# Reading an antibody interface with an Elizabethkingia anophelis protein

The starting design is an antibody Fv modelled with both chains against the heme-degrading domain-containing protein of Elizabethkingia anophelis.

Target: MEIINLEQFNNRIAFEIGTKVIDLAKSRNQYIAIEIIRLNHTVFLYVDDTLSMDKNNWLRRKSNVSKQFGRSSLSVKNSLLNSNTTLYEKYGLNENDYTAKGGSIPIFVKEAGMVALITVSGLQDEEDHNIIIEALENYLK

Starting design: VH: QVQLVESGGGVVQPGRSLRLSCAASGFTFSDYEMHWVRQAPGKGLEWVALIERLKGDKYYSDSVKGRFTISRDNSKNTLYLQLKSLRPDDTAVYYCVGISDPPDRDVKEHWGQGTLVTVSS VL: DIQMTQSPSSLSASIGDRVTITCRASRHVEEELNWYQHKPGRAPKLLIYEASSRAAGVPSRFSGSGSGTDFTFTISSLQPEDFATYYCQQSYGHTRAFGGGTKVDIK

The predicted pose of the binder on its target:
């Protein structure tokens, strides 16, 4: 899944989605950091006590990729690997601010476009990506 | 106790085959990406192959691609390397390596003590 | 495969010296660069991952820096147990490659 499409998005929906992701991680004995941002401000942030949040700025660097490309950071990673290149080599995007690792997905609302970014860290990058999708599928049921 | 124990090394003639095994214990084997690394006498370390934990995709160095096959059996906690069409420059100590690299936590990496493969005519 | 050029190939140093080793990748590898210590008769040991993160239990005198193509490993004050061969290893993408190694001898 390269993007999330919702009928609406607001801060309460961000809290509900973020909480669903955390609950799913807990049910699997997994420890994560999660951030949901709107435009340039955070509307949901959780970091498990077992994680060190700021060493590599994974949440920010992943979300910068999904924001830049309008699609999941995992899909950008796969595109770069299939082309045998890097963000810097192809786009001049520096690793201090960007990393093409899975775990960030843009949220779109019809007629409004991209409204938010949801980003997870603390698992392997495909797992960071997939836990968002799985929690969202349960949320929308 | 974490252990990785390689076996199956020995002396073989060029063109022959060997199968290396690595028995793992003391950790959750299925959570680890598994690698083979070798060191020829008097030379540096050379990465040989890896097999992913999730999808089980396999990747090889150019020096062994097409001749070596990595595989794993999670039910037996065992990693394998099938070495075919062996050459004298495949002579090395072969190390089994397990890596668990979750972001924002310490990397866990375990090495075996190695098994010697000697390819000579 | 990505080529890793490690330098110097050997050096002699005294206890207490600052030791610096460099690696250059043949193409951009972001921060996906690791440093290993290898002593004769023992398995290699990971010291630094992601260019600058110390592995668990690794003393603070070991450090790494760099990104992209140029990387540096430093021992701030060499100890008797640090005489070994050191390797960089790139871990970008699906394959790996080690540098040629740097043997650190006592003098």
């Amino acid at each position: 899944m390269e993007i999330i499409n919702l009928e609406q998005f607001n801060n309460r929906i961000a809290f509900e989605i973020g909480t669903k992701v955390i609950d799913l991680a807990k049910s699997r004995n997994q420890y994560i950091a999660i951030e949901i941002i709107r435009l340039n401000h955070t509307v949901f942030l959780y970091v498990d006590d077992t994680l060190s949040m700021d060493k590599n700025n994974w949440l920010r660097r992943k979300s910068n990729v999904s924001k830049q490309f309008g699609r999941s950071s995992l899909s950008v990673k796969n595109s770069l690997l299939n082309s045998n290149t890097t963000l810097y080599e192809k786009y001049g995007l520096n690793e201090n601010d960007y990393t093409a690792k899975g775990g960030s997905i843009p949220i779109f609302v019809k007629e409004a476009g991209m409204v938010a970014l949801i980003t997870v860290s603390g698992l392997q990058d495909e797992e960071d990506h997939n836990i968002i999708i799985e929690a969202l599928e349960n949320y929308l049921k | 106790q974490v252990q990785l124990v390689e076996s199956g090394g020995g002396v073989v003639q060029p063109g022959r085959s060997l199968r290396l095994s690595c028995a793992a214990s003391g950790f959750t084997f299925s959570d680890y990406e598994m690698h083979w690394v070798r060191q020829a006498p008097g030379k540096g370390l050379e990465w040989v192959a890896l097999i992913e934990r999730l999808k089980g995709d396999k990747y090889y160095s150019d020096s062994v691609k097409g001749r070596f096959t990595i595989s794993r059996d999670n039910s037996k906690n065992t990693l394998y390397l099938q070495l075919k069409s062996l050459r004298p420059d495949d002579t090395a100590v072969y190390y089994c390596v397990g890596i668990s690299d979750p972001p924002d936590r310490d990397v866990k990496e375990h090495w075996g003590q190695g098994t010697l493969v000697t390819v000579s005519s | 495969d990505i080529q890793m050029t490690q330098s110097p190939s050997s050096l002699s140093a005294s206890i207490g010296d600052r030791v610096t080793i460099t690696c250059r990748a043949s193409r951009h590898v972001e921060e996906e660069l690791n440093w290993y210590q290898h002593k004769p008769g023992r398995a290699p040991k990971l010291l630094i991952y992601e260019a600058s993160s110390r592995a668990a239990g690794v003393p603070s005198r070991f450090s790494g820096s760099g990104s992209g193509t140029d990387f540096t490993f430093t021992i701030s004050s060499l100890q008797p147990e640090d005489f070994a061969t050191y390797y960089c290893q790139q871990s970008y993408g699906h394959t790996r490659a080690f540098g040629g190694g740097t043997k650190v001898d006592i003098k």

Numbering is sequential along each chain. Antibody residues are marked VH or VL, and unmarked residues belong to the target.

CDR-H3 lies against Leu51, Trp58 and the stretch from Ser121 to Gln124, while VH Arg53 pairs with Glu127. VL meets the region from Leu81 to Glu95 and forms salt bridges with Arg61 and Lys101.

All structures and outcomes here are computed, and none is confirmed by experiment. Each variant is built on and compared with the reference, the best design so far.

## 1. VL Arg27Thr

What does VL Arg27Thr do in CDR-L1?

It brings a large predicted loss and is discarded. The arginine packs against Asn84, hydrogen-bonds to its side chain and backbone, and forms a salt bridge with Glu89. Short, neutral threonine probably cannot replace these interactions, though the variant cannot be placed reliably on the target.

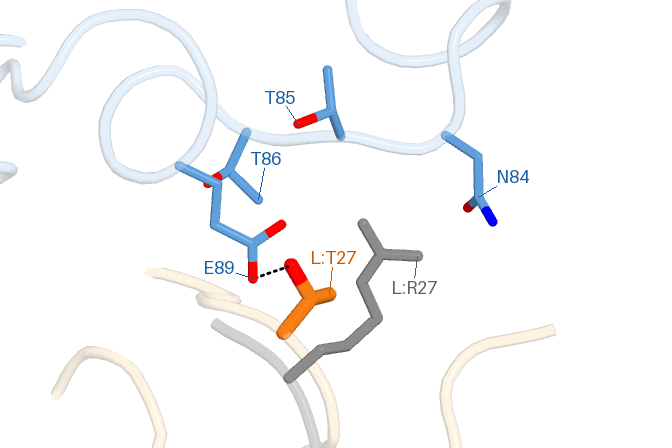
VL Arg27Thr is shown with the old side chain gray, the new one orange, and target Asn84, Thr85, Thr86 and Glu89 blue. Throughout, dashed lines are the polar contacts of just the one model drawn; a bond that most other predictions lack is treated as absent in the text.

## 2. VH Ser100Tyr

How does VH Ser100Tyr fare in CDR-H3?

It is expected to help, and the variant becomes the reference. Serine has no lasting contact, whereas tyrosine reaches Gln124. VH Arg53 also gains contacts with Gln124 and Asp125, so fuller packing around this target loop may explain the gain.

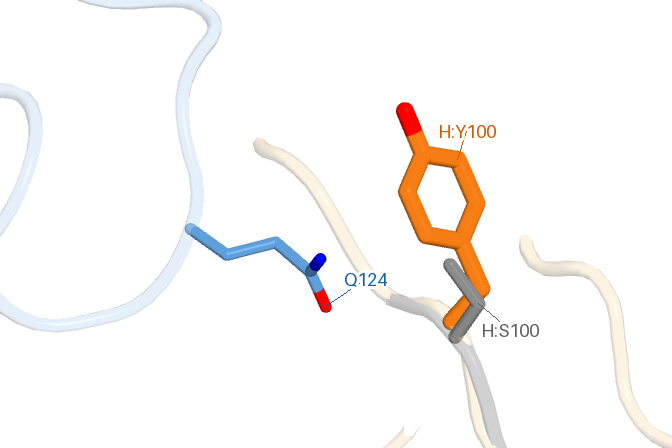
VH Ser100Tyr is shown beside target Gln124.

## 3. VH Leu54Phe + VL His28Gln

What follows from VH Leu54Phe + VL His28Gln?

The pair ranks far lower and is dropped. In CDR-H2, phenylalanine rests against Glu126, where leucine meets Glu127. In CDR-L1, glutamine keeps the histidine's contacts with Tyr88, Glu89 and Glu95 and adds Thr86. These contacts do not explain so large a loss.

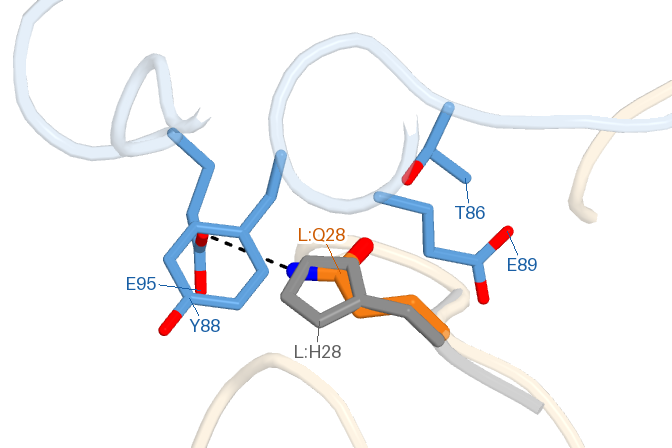
VL His28Gln is shown among target Thr86, Tyr88, Glu89 and Glu95.

## 4. VH Arg53Tyr + VH Asp101Ser

Where does removing charges with VH Arg53Tyr + VH Asp101Ser leave the design?

It comes out ahead in the prediction, and both substitutions are kept. Tyrosine gives up salt bridges with Asp125 and Glu127, but still lies against Gln124 and both packs against and hydrogen-bonds to Glu127. Serine preserves the backbone hydrogen bond to Gln124. Losing an aspartate near this acidic stretch may help, but neither substitution can be credited alone.

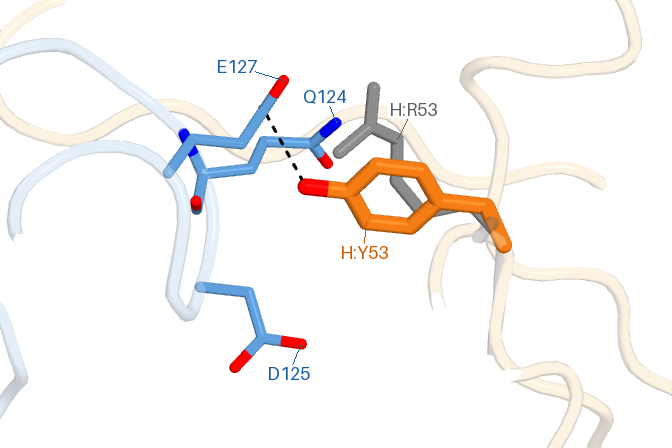
VH Arg53Tyr is shown with target Gln124, Asp125 and Glu127.

## 5. VH Asp31Asn + VH Leu54Phe + VL Ser53Asp

How does VH Asp31Asn + VH Leu54Phe + VL Ser53Asp compare?

It is expected to be a weaker binder, so the reference stands. Asparagine keeps the backbone bond to Gln124, and the new VL aspartate hydrogen-bonds to Asn56. Phenylalanine meets Glu126 and Asn130 instead of Glu127, while VH Tyr53 loses its hydrogen bond to Glu127 and VH Lys55 its salt bridge with Glu126. The bulky ring may disturb CDR-H2, although it is not tested alone.

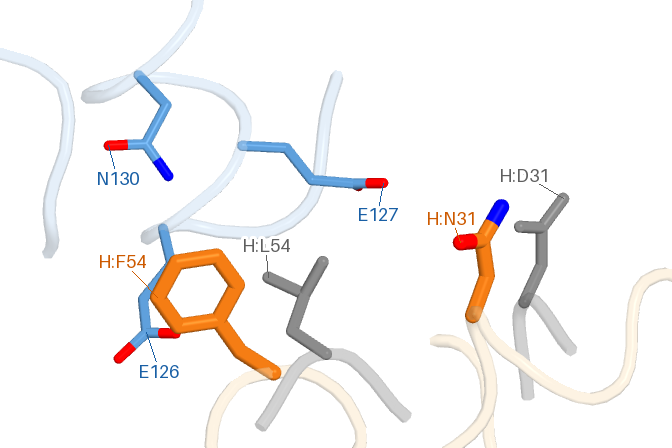
VH Leu54Phe + VH Asp31Asn are shown with target Glu126, Glu127 and Asn130.

## 6. VH Tyr53Lys + VH Pro103Tyr + VL Tyr92Asn

What is the effect of VH Tyr53Lys + VH Pro103Tyr + VL Tyr92Asn?

The ranking hardly moves, and the reference stays. Lysine forms a salt bridge with Glu127. The new CDR-H3 tyrosine reaches Lys62, Lys101 and Asp125, and its backbone bonds to those of Gly122 and Leu123. In CDR-L3, asparagine loses Leu81 and Thr85 and only grazes Thr86. Gains and losses may cancel.

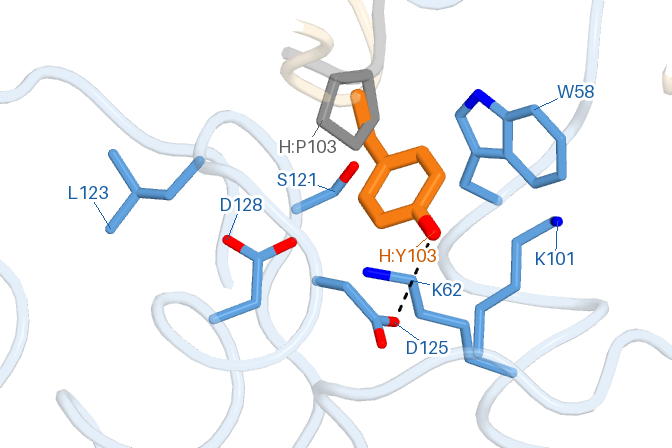
VH Pro103Tyr is shown with target residues including Trp58, Lys62, Lys101, Leu123 and Asp125.

## 7. VL His94Gln

Does VL His94Gln in CDR-L3 alter the prediction?

It ranks about level and is not adopted. Either side chain rests on Leu81, which suggests that this contact does not need the histidine ring.

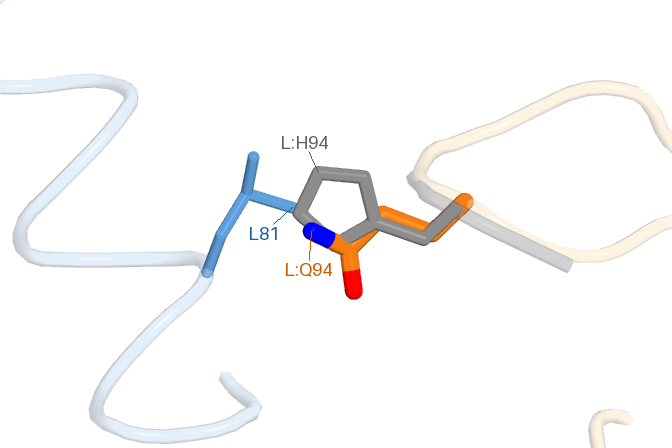
VL His94Gln is shown next to target Leu81.

## 8. VH Pro102Ser + VL Tyr92Lys

What happens with VH Pro102Ser + VL Tyr92Lys?

The pair is expected to hurt badly and is set aside. In the reference, proline only brushes Gly122 and Gln124, while tyrosine covers Leu81 and Thr86 and bonds to the Thr85 backbone. The variant has no dependable modelled placement, so a looser CDR-H3 and an ill-suited charge near Leu81 are only possible causes.

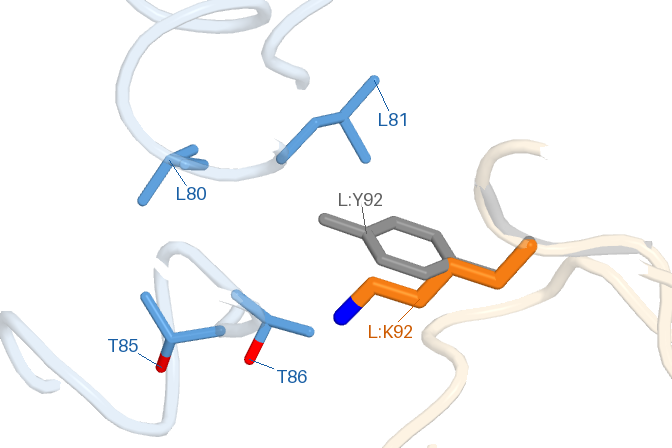
VL Tyr92Lys is overlaid on the earlier design's pose, beside target Leu80, Leu81, Thr85 and Thr86.

## 9. VH Tyr53Thr

How does the design respond to VH Tyr53Thr?

It falls far behind in the prediction, so tyrosine stays. Threonine holds neither Gln124 nor Glu127, and VH Asp31 and VH Tyr100 also lose their contacts with Gln124. Arginine, lysine and tyrosine all reach the target from here, suggesting that length supports the whole cluster.

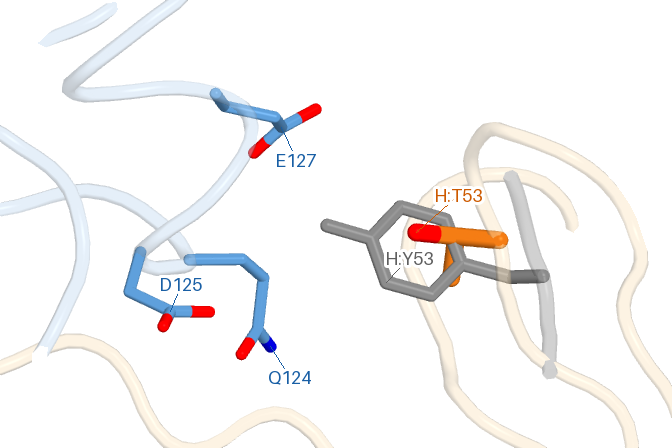
VH Tyr53Thr is shown with target Gln124, Asp125 and Glu127.

## 10. VH Asp31Ser + VH Pro103Asp + VH Asp104His

What comes of VH Asp31Ser + VH Pro103Asp + VH Asp104His?

The result is a predicted gain and a new reference. Serine retains the backbone bond to Gln124. The new aspartate forms a salt bridge with Lys62 and bonds backbone to backbone with Gly122 and Leu123, despite the like charge of nearby Asp128. Unlike proline, it has a backbone NH to donate.

Histidine keeps contact with Leu51, Ser52, Trp58 and Ser121, trading Met53 for Asp54 and losing the hydrogen bond to Trp58. The new bonds at VH 103 are a plausible cause of the gain, but are not isolated.

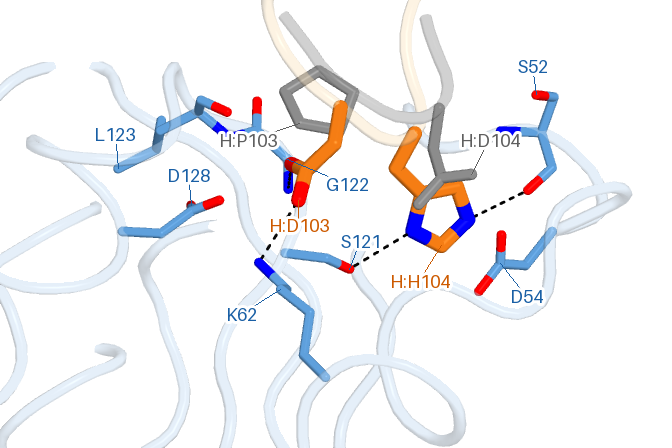
VH Asp104His + VH Pro103Asp are shown with target Ser52, Asp54, Lys62, Ser121, Gly122, Leu123 and Asp128.

## 11. VH Asp103Pro + VL Glu31Gly + VL His94Tyr

Where does VH Asp103Pro + VL Glu31Gly + VL His94Tyr rank?

It ranks lower and is not kept. Proline gives up the Lys62 salt bridge and the backbone bonds, glycine removes the salt bridge with Arg61, and tyrosine still meets Leu81. Either set of lost polar contacts could account for the decline.

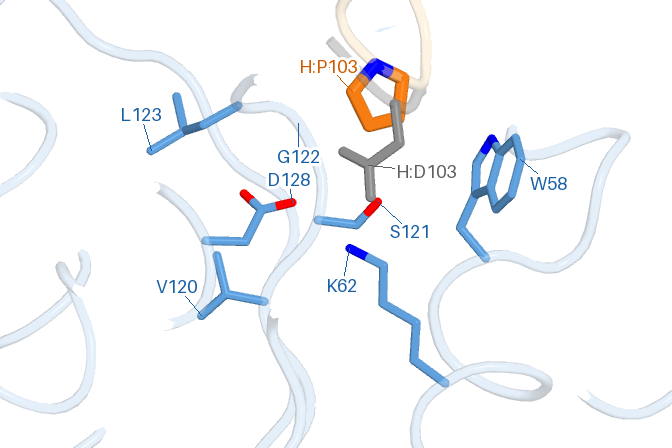
VH Asp103Pro is shown with target residues including Trp58, Lys62, Gly122 and Leu123.

## 12. VH Tyr53Arg + VH Asp103Asn + VL Tyr92Val

What does VH Tyr53Arg + VH Asp103Asn + VL Tyr92Val bring?

The prediction is essentially unchanged, and the reference holds. Arginine pairs with Glu126 and Glu127. Asparagine loses the Lys62 salt bridge but keeps the backbone pairing and hydrogen-bonds to Asp125 and Asp128. These contacts may offset a thinner VL interface, where valine scarcely reaches Thr86 and VL Arg27 loses part of its contact with Asn84.

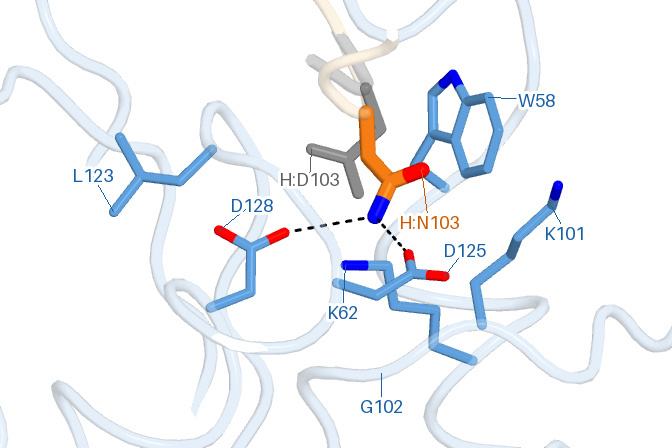
VH Asp103Asn is shown with target residues including Trp58, Lys62, Asp125 and Asp128.

## 13. VH Leu54Glu + VH Ser101Thr

How does VH Leu54Glu + VH Ser101Thr turn out?

It roughly ties with the reference, which is retained. Glutamate lies against Glu126 despite their like charges, and threonine keeps the backbone bond to Gln124. A new hydrogen bond from VH Tyr100 to Glu127 may compensate for any repulsion.

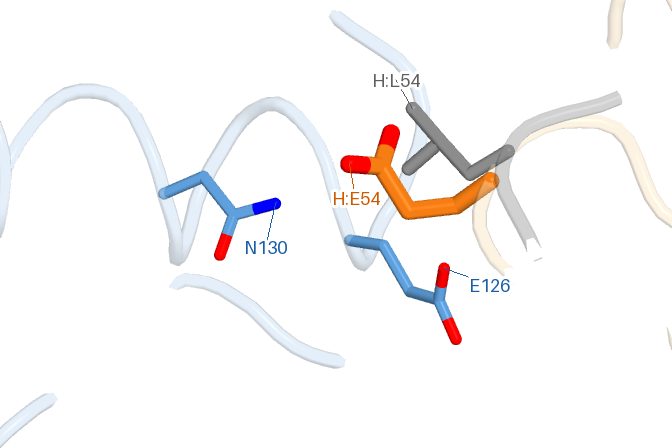
VH Leu54Glu is shown near target Glu126 and Asn130.

## 14. VH His104Asn

What does VH His104Asn do in CDR-H3?

No clear gain or loss is predicted, and histidine stays. Asparagine also fits against Leu51, Asp54 and Trp58 and hydrogen-bonds to Ser121, so a smaller polar side chain seems sufficient.

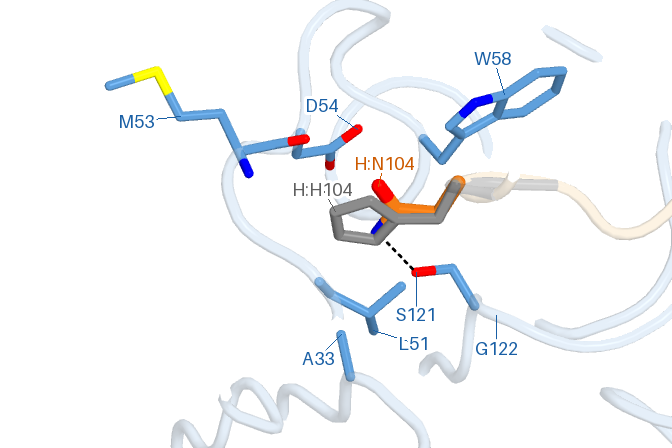
VH His104Asn is shown with target residues including Leu51, Asp54, Trp58 and Ser121.

## The final design and what the target wants

Variant 10 is the best overall and is expected to be a much stronger binder than the start, with a confidently modelled interface. It carries VH Asp31Ser + Arg53Tyr + Ser100Tyr + Asp101Ser + Pro103Asp + Asp104His, with VL unchanged.

Final design: VH: QVQLVESGGGVVQPGRSLRLSCAASGFTFSSYEMHWVRQAPGKGLEWVALIEYLKGDKYYSDSVKGRFTISRDNSKNTLYLQLKSLRPDDTAVYYCVGIYSPDHRDVKEHWGQGTLVTVSS VL: DIQMTQSPSSLSASIGDRVTITCRASRHVEEELNWYQHKPGRAPKLLIYEASSRAAGVPSRFSGSGSGTDFTFTISSLQPEDFATYYCQQSYGHTRAFGGGTKVDIK

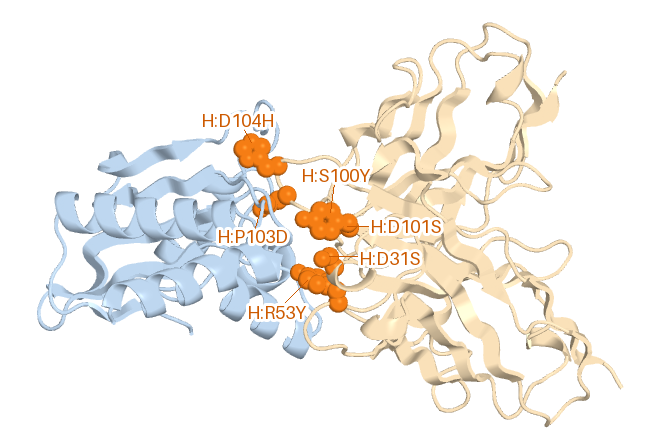
The final complex is shown with the target pale blue, the binder pale orange, and side chains that differ from the start as orange spheres.

Around Gln124 and Glu127, the predictions favor tyrosine at VH 100 and a long side chain at VH 53: tyrosine, or arginine or lysine in the combinations tried. VH 31 and VH 101 bond through their backbones and appear less selective.

Beside Trp58 and Ser121 to Leu123, they favor aspartate or perhaps asparagine at VH 103 for backbone pairing, and histidine or asparagine at VH 104 for bonding to Ser121. VH Arg105, never varied, also contacts this patch.

In VL, they favor keeping VL Arg27 against Asn84 and Glu89. The best design also retains VL Glu31 and VL Glu32 opposite Arg61 and Lys101, and VL Tyr92 over Leu81, though smaller neutral residues there are tolerated in combination.

The clearest substitutions to avoid are threonine at VL 27 or VH 53. Phenylalanine at VH 54, VH Pro102Ser + VL Tyr92Lys, and VH Asp103Pro + VL Glu31Gly also accompany predicted losses, but their individual effects remain unresolved.